Q: The target is the AP complex subunit sigma from Neognathae, with this sequence: MRFMLLFSRQGKLRLQKWYLATADKDKKKMVRELMQVVLARKPKMCSFLEWRDLKVVYKRYASLYFCCAIEGQDNELITLELIHRYVELLDKYFGSGLGQPEVNPKPP

The starting design is a 67-residue minibinder: MSEEEKKKIKKKLKPMADLFDILLKNKSDIDNSELIKEIQKLLKKLGKPFFPALEGDEDIVVTVDSN

Structure prediction before any mutation:
Amino acid sequence: MRFMLLFSRQGKLRLQKWYLATADKDKKKMVRELMQVVLARKPKMCSFLEWRDLKVVYKRYASLYFCCAIEGQDNELITLELIHRYVELLDKYFGSGLGQPEVNPKPP
Amino acid sequence: MSEEEKKKIKKKLKPMADLFDILLKNKSDIDNSELIKEIQKLLKKLGKPFFPALEGDEDIVVTVDSN
């Protein structure tokens, strides 16, 4: 994984976690560009996209986007599951109202 | 928003990054009881985050490097 972002639907960055040493100038350019690409996508488009030499996995929960940039050898489905679990824990412990964007009532 | 309120929100964002790192580090070992204990400790420190404040126009961001 190269980095993880948390940003609002209005394009306000809230959290960036970097796993690879990256110059601050490059961080700013990459974050700005990636947020623009993700925010331009239609709501029904899939959670995966290719961007530069990276794979990007993202999901929107309420007003926030959870976005991960991973390398070619990394698994997109595992990364998406990771985002789901992260949001589940946040929602469970804070009552945040993030929910799952695809939530349907489960049968008993 | 006051500088004190911004500082409080920033203090909550750092543990959110730490939570994600715990999950990432242990993605192949979901039944680890030590992992669950560390998650519970982190969430107890975090308290209620200000997600509505994260929807606003305030310039609030936390950068975390692991390297």

A: All structures and binding effects discussed here are computed, and none has been measured.

Q: The first trial makes the changes A17L, L19Y, L46F and S66M in the binder. What happens?

A: The variant is predicted to bind far more weakly, so the start remains the working design. Originally, A17 and L19 in the binder's first helix touch target L15 and Y86/L90, respectively, L46 meets target F94, and S66 forms a backbone hydrogen bond with target W18. Every replacement is bulkier, so crowding is plausible, but the variant has no reliable pose and no single change can be blamed.

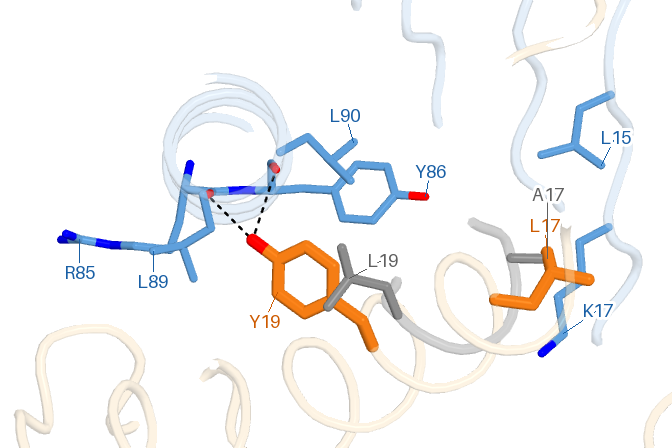
Binder changes L19Y and A17L near target L15, Y86 and L90, with old side chains in gray, new ones in orange and target residues in blue. Here and below, any dashes link polar atoms that lie close in one sampled model; the discussion ignores those that don't recur across predictions.

Q: What about M16W, also in the first helix?

A: It scores below the working design and is dropped. Methionine rests against target L90; tryptophan keeps that contact and the backbone hydrogen bond to Y86, and also reaches L6 and F94. Farther along the binder, however, E55 loses its hydrogen bond to target S63, and I60 and V61 lose their hold on target R14. The rigid ring may gain local contact by shifting the rest of the binder.

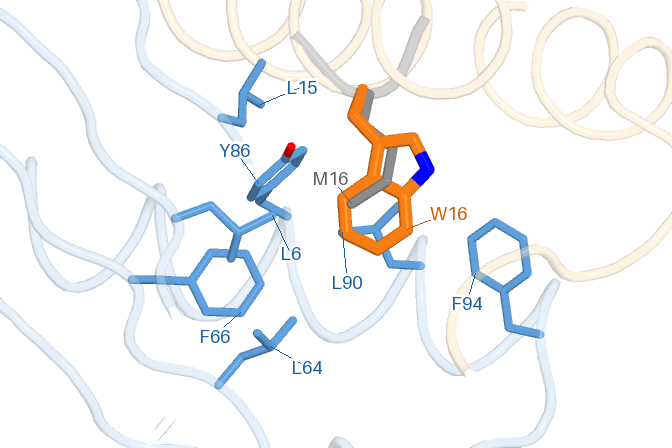
M16W with target L6, Y86, L90 and F94.

Q: How does L43K fare in the second helix?

A: It scores about level with the working design and is not kept. Lysine lies against target Y93 and F94 as leucine does, presumably using the hydrocarbon part of its side chain. Elsewhere, gains such as a salt bridge from binder D59 to target K12 come with losses such as binder P49's contact with target F94.

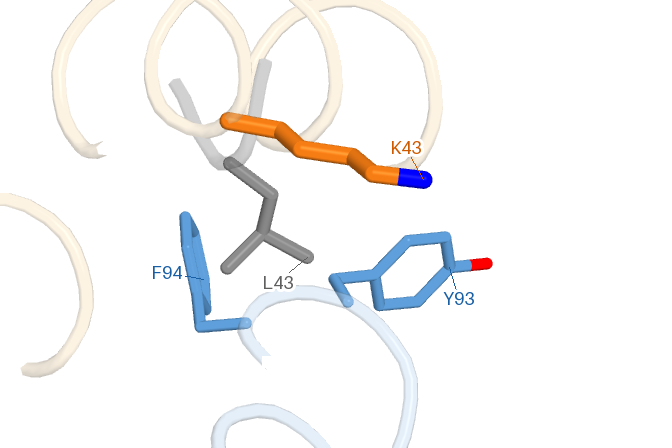
L43K beside target Y93 and F94.

Q: And L24M, L46Q and L54K together?

A: The calculation disfavors them, and the working design stands. Of the original leucines, L24 touches target M1, Y19 and L82, L46 touches F94, and L54 touches R14 and L64. Polar side chains at 46 and 54 might weaken that packing, and a lysine could be repelled by target R14. With no dependable pose for the variant, these remain guesses.

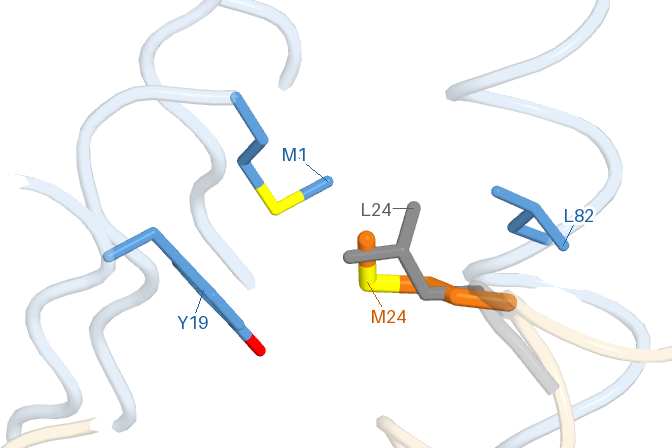
L24M among target M1, Y19 and L82.

Q: What comes of F20V, G47R and P49V?

A: This combination is predicted to bind more weakly and is set aside. Binder F20 fills a hydrophobic pocket lined by target M1, M4, C68, L82 and Y86, whereas valine reaches only M4 and Y86. R47 adds a hydrogen bond to the backbone of target Y93 and leans on Y93 and F94, while V49 loses the proline's contact with F94. The underfilled pocket is a likely cause, though this trial does not isolate it.

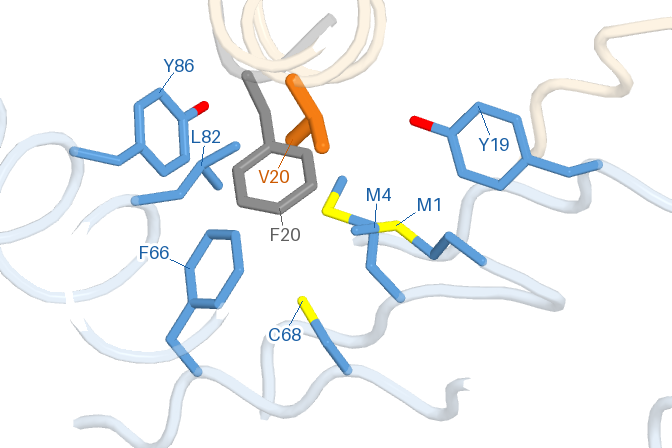
F20V with target M1, M4, C68, L82 and Y86.

Q: What does L46V do on its own?

A: The predicted binding is essentially unchanged, so leucine stays. Valine still touches target F94 from the binder's second helix, which suggests that a smaller hydrophobic side chain can cover this spot.

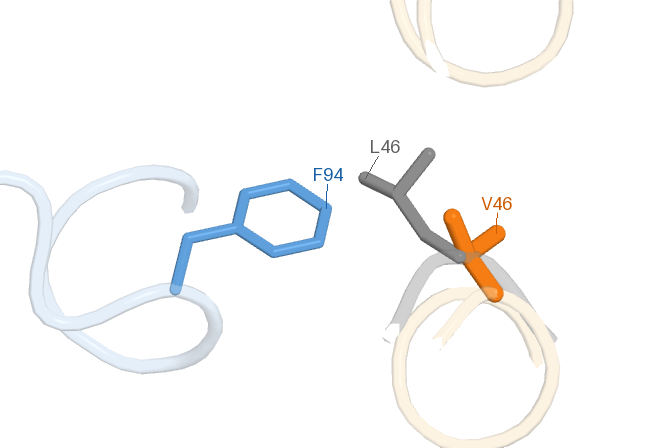
L46V next to target F94.

Q: And L46I, at the same position?

A: Isoleucine is predicted to bind more tightly, and L46I enters the working design. It also touches target F94. Around it, binder K48 takes over from P49 against F94, D59 gains a salt bridge to target K12, and I60 loses a backbone hydrogen bond to target R14. Branching near the backbone cannot be the whole reason, since valine shares it. Isoleucine's combination of shape and size may fit better, but the contacts do not settle this.

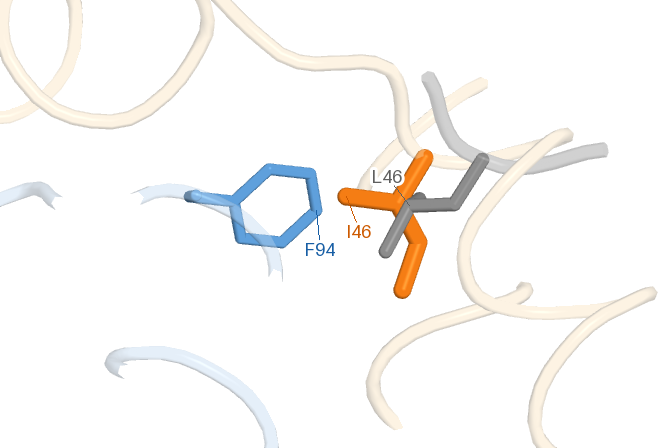
L46I next to target F94.

Q: How do L24K and K27L compare with that design?

A: The pair scores above it, and both are carried forward. At the end of the binder's first helix, K24 keeps the leucine's contacts with target M1, Y19 and L82. In the following loop, L27 trades the lysine's contact with target I78 for E81, L82 and R85, and binder I60 regains its bond to R14. Leucine may benefit from covering L82 and the nonpolar stems of its charged neighbors, although neither change is tested alone.

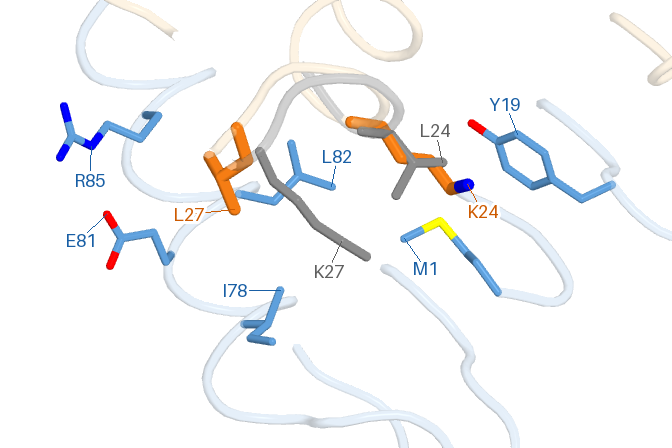
L24K and K27L with target M1, Y19, I78, E81, L82 and R85.

Q: What is the result of K44L, P52H and V64F?

A: The calculation shows no clear preference, and none is adopted. L44 loses a marginal contact with target Y93, and H52 gains a hydrogen bond to the backbone of target F94. In the binder's strand, F64 preserves the backbone pairing with target Q16 and W18 and adds contact with L15. Binder V62 loses its own contact with L15, so that gain may be just an exchange.

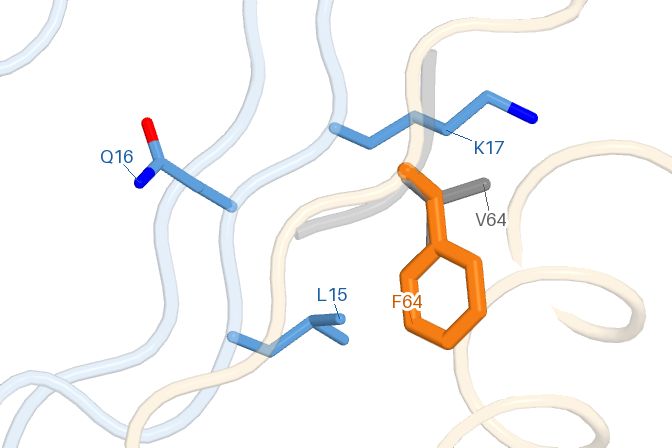
V64F beside target L15, Q16 and K17.

Q: What about V62A alone, in that strand?

A: It scores about the same as the working design, which keeps valine. Alanine gives up the contact with target L15 but retains the backbone hydrogen bonds to R14 and Q16. The main chain appears to matter more here than the side chain.

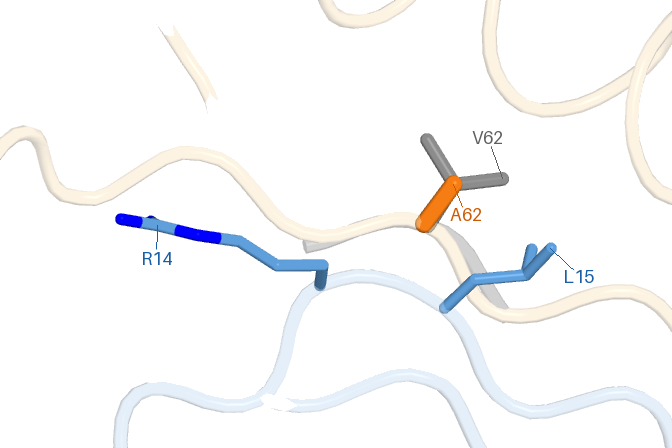
V62A beside target R14 and L15.

Q: How does F20L turn out?

A: Weaker binding is predicted, so phenylalanine stays. Leucine still meets target M4, L82 and Y86 but misses M1 and C68, and binder D21 no longer rests on target Y19. Together with the valine variant, this suggests that being hydrophobic is not enough: the pocket seems to need the reach of the aromatic ring.

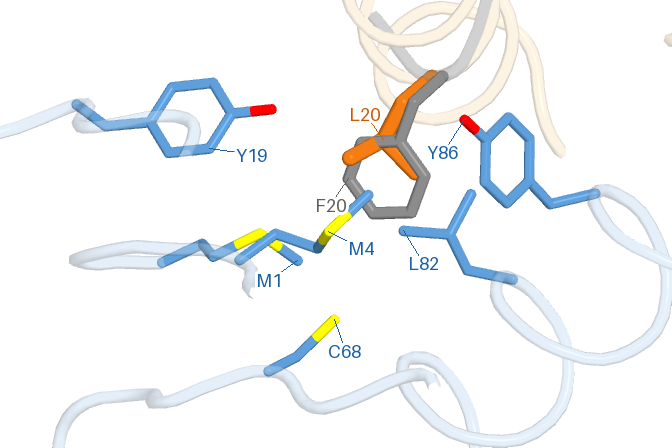
F20L with target M1, M4, C68, L82 and Y86.

Q: What if V62A is paired with I39M?

A: The pair scores roughly even with the working design and is not retained. In the binder's second helix, I39 sits against target L89, which methionine only grazes. A62 again keeps its backbone bonds while losing target L15. Neither side-chain contact seems decisive.

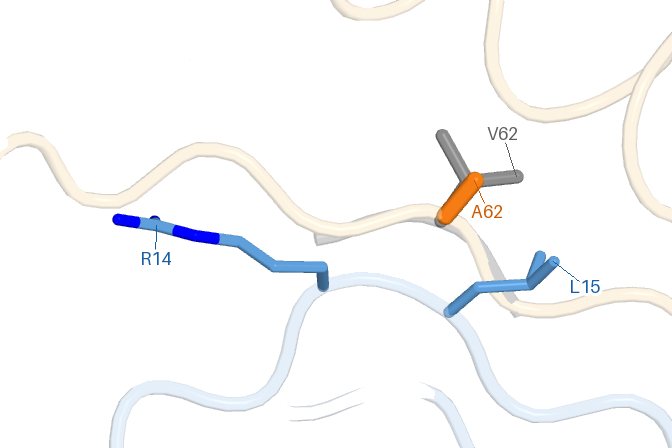
V62A with target R14 and L15.

Q: And L43F?

A: It is disfavored by the calculation, and leucine remains. Phenylalanine adds target L90 to the leucine's current contacts with L89, Y93 and F94, but binder I39 loses touch with L89. Since flexible lysine is tolerated here in the earlier trial, the trouble may be a broad, stiff ring displacing its neighbors.

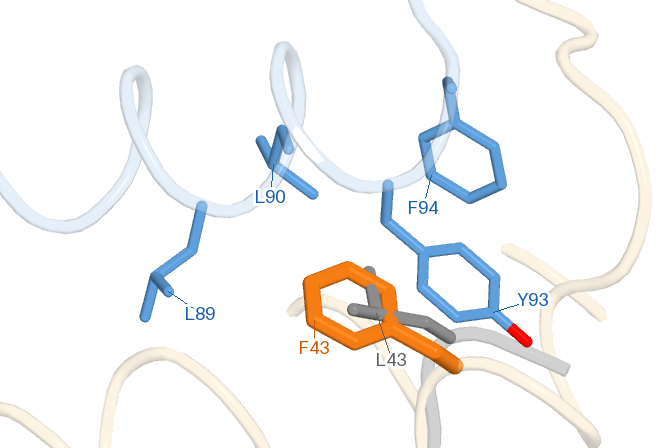
L43F among target L89, L90, Y93 and F94.

Q: What happens with L23N, D57Q, T63N and V64W?

A: They score far below the working design and are discarded. In that design, L23 lies on target Y86 and L89, D57 skims K12, T63 hydrogen-bonds to Q16, and V64 pairs with Q16 and W18. Asparagine at 23 would put a polar group on a hydrophobic patch, and the changes at 63 and 64 could disturb the strand. The variant's pose is too uncertain to confirm either idea.

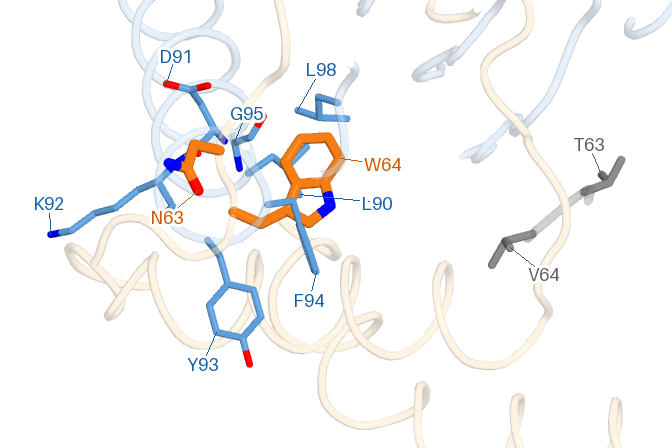
V64W and T63N with the variant laid onto the earlier design's pose, showing target L90, Y93, F94 and L98.

Q: How about K24Y, G47F, I60Q and S66R?

A: Much weaker binding is predicted, and the working design is unchanged. Beforehand, K24 touches target M1, Y19 and L82, G47 brushes F94, and the backbones of I60 and S66 bond to target R14 and W18, respectively. The new rings could crowd the interface, and replacing glycine could strain its loop. No trustworthy pose emerges, so the cause is unresolved.

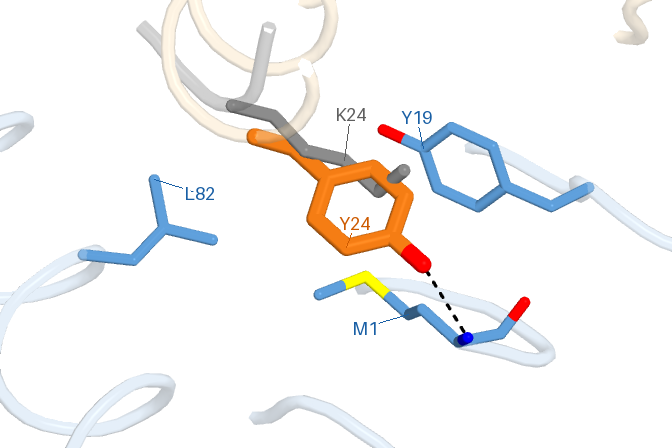
K24Y among target M1, Y19 and L82.

Q: What do L23I, L42I, P52K and G56S give?

A: Predicted binding hardly moves, so they are left out. I23 keeps target Y86 and L89 and adds L82, while S56 preserves the glycine's backbone hydrogen bond to target R14. Neither I42 nor K52 makes lasting contact with the target. The main interactions survive, which fits the level result.

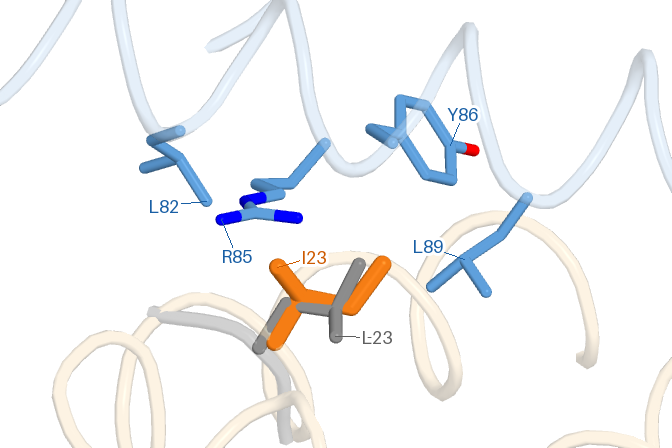
L23I with target L82, Y86 and L89.

Q: And I22L, P49S, V62A and D65N?

A: The calculation favors this set, and it all joins the working design. Binder positions 22 and 49 have no stable target contact before or after. A62 keeps its strand pairing but loses target L15, and N65 replaces a salt bridge to target K27 with a hydrogen bond. Binder L54 and E55 also lose packing against target L64 and S63, respectively. These contacts do not explain the gain. V62A alone is neutral, so the other changes or their combination probably matter.

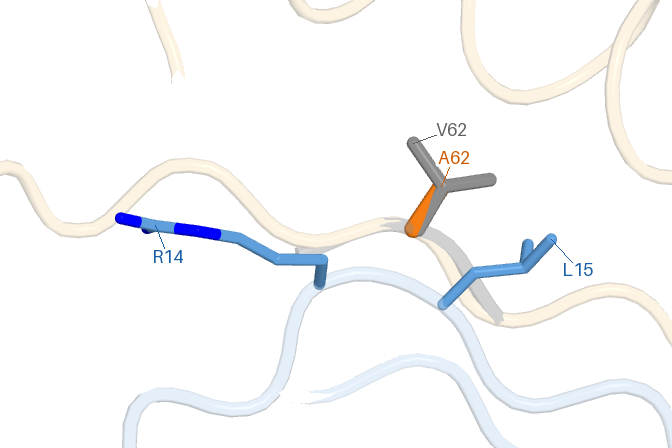
V62A alongside target R14 and L15.

Q: What follows from K10R, I30L and K48P?

A: The variant is predicted to bind more tightly and becomes the working design. Binder position 10 still has no regular contact with the target, and L30 touches target R85 as isoleucine does. K48 rests on target Y93 and F94, whereas proline only brushes F94 and G99. Proline might stiffen the binder's loop in a useful shape, but the contacts offer no clear reason, and the credit cannot be divided.

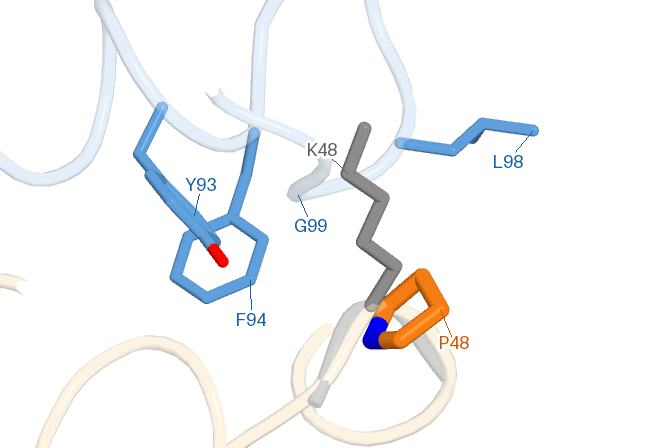
K48P near target Y93, F94 and G99.

Q: Which design is best overall?

A: The one from that last trial, which scores far above the start and has a confidently predicted interface. It carries K10R, I22L, L24K, K27L, I30L, L46I, K48P, P49S, V62A and D65N, giving this sequence: MSEEEKKKIRKKLKPMADLFDLLKKNLSDLDNSELIKEIQKLLKKIGPSFFPALEGDEDIVATVNSN

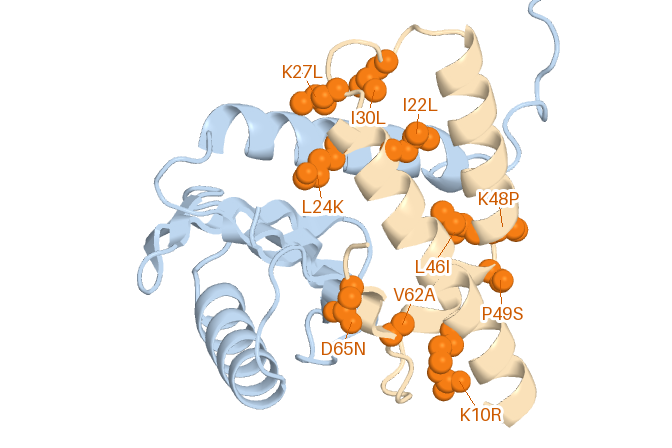
The whole final complex, with the target in pale blue, the binder in pale orange and side chains that differ from the start as orange spheres.

Q: What does this target want from a binder?

A: The predictions favor hydrophobic cover for the target's helical face, together with a strand paired along target R14 to W18. On the binder's first helix, they favor phenylalanine at 20 to fill the pocket around target M4, C68 and Y86, methionine over tryptophan at 16, and aliphatic residues at 19 and 23 against Y86 and L89. Lysine at 24 and leucine at 27 are favored as a pair around target L82. Near target Y93 and F94, leucine or lysine suits binder position 43, and isoleucine is the preferred residue among those tried at 46. Binder F51, never varied, also nestles against target Y61, L64, F66, L90 and F94.

The other anchor relies largely on the backbone. The binder's segment from 54 to 60 hydrogen-bonds to target R14, and positions 62, 64 and 66 pair with the target's strand, with alanine sufficient at 62. Binder D21 and D59 supply negative charges for target K17 and K12.

The predictions argue against shrinking F20 or putting large rings at 16 and 43, where added contacts come with losses elsewhere. They also suggest caution about placing several bulky or polar residues in the interface at once, although those trials cannot say which change does the harm.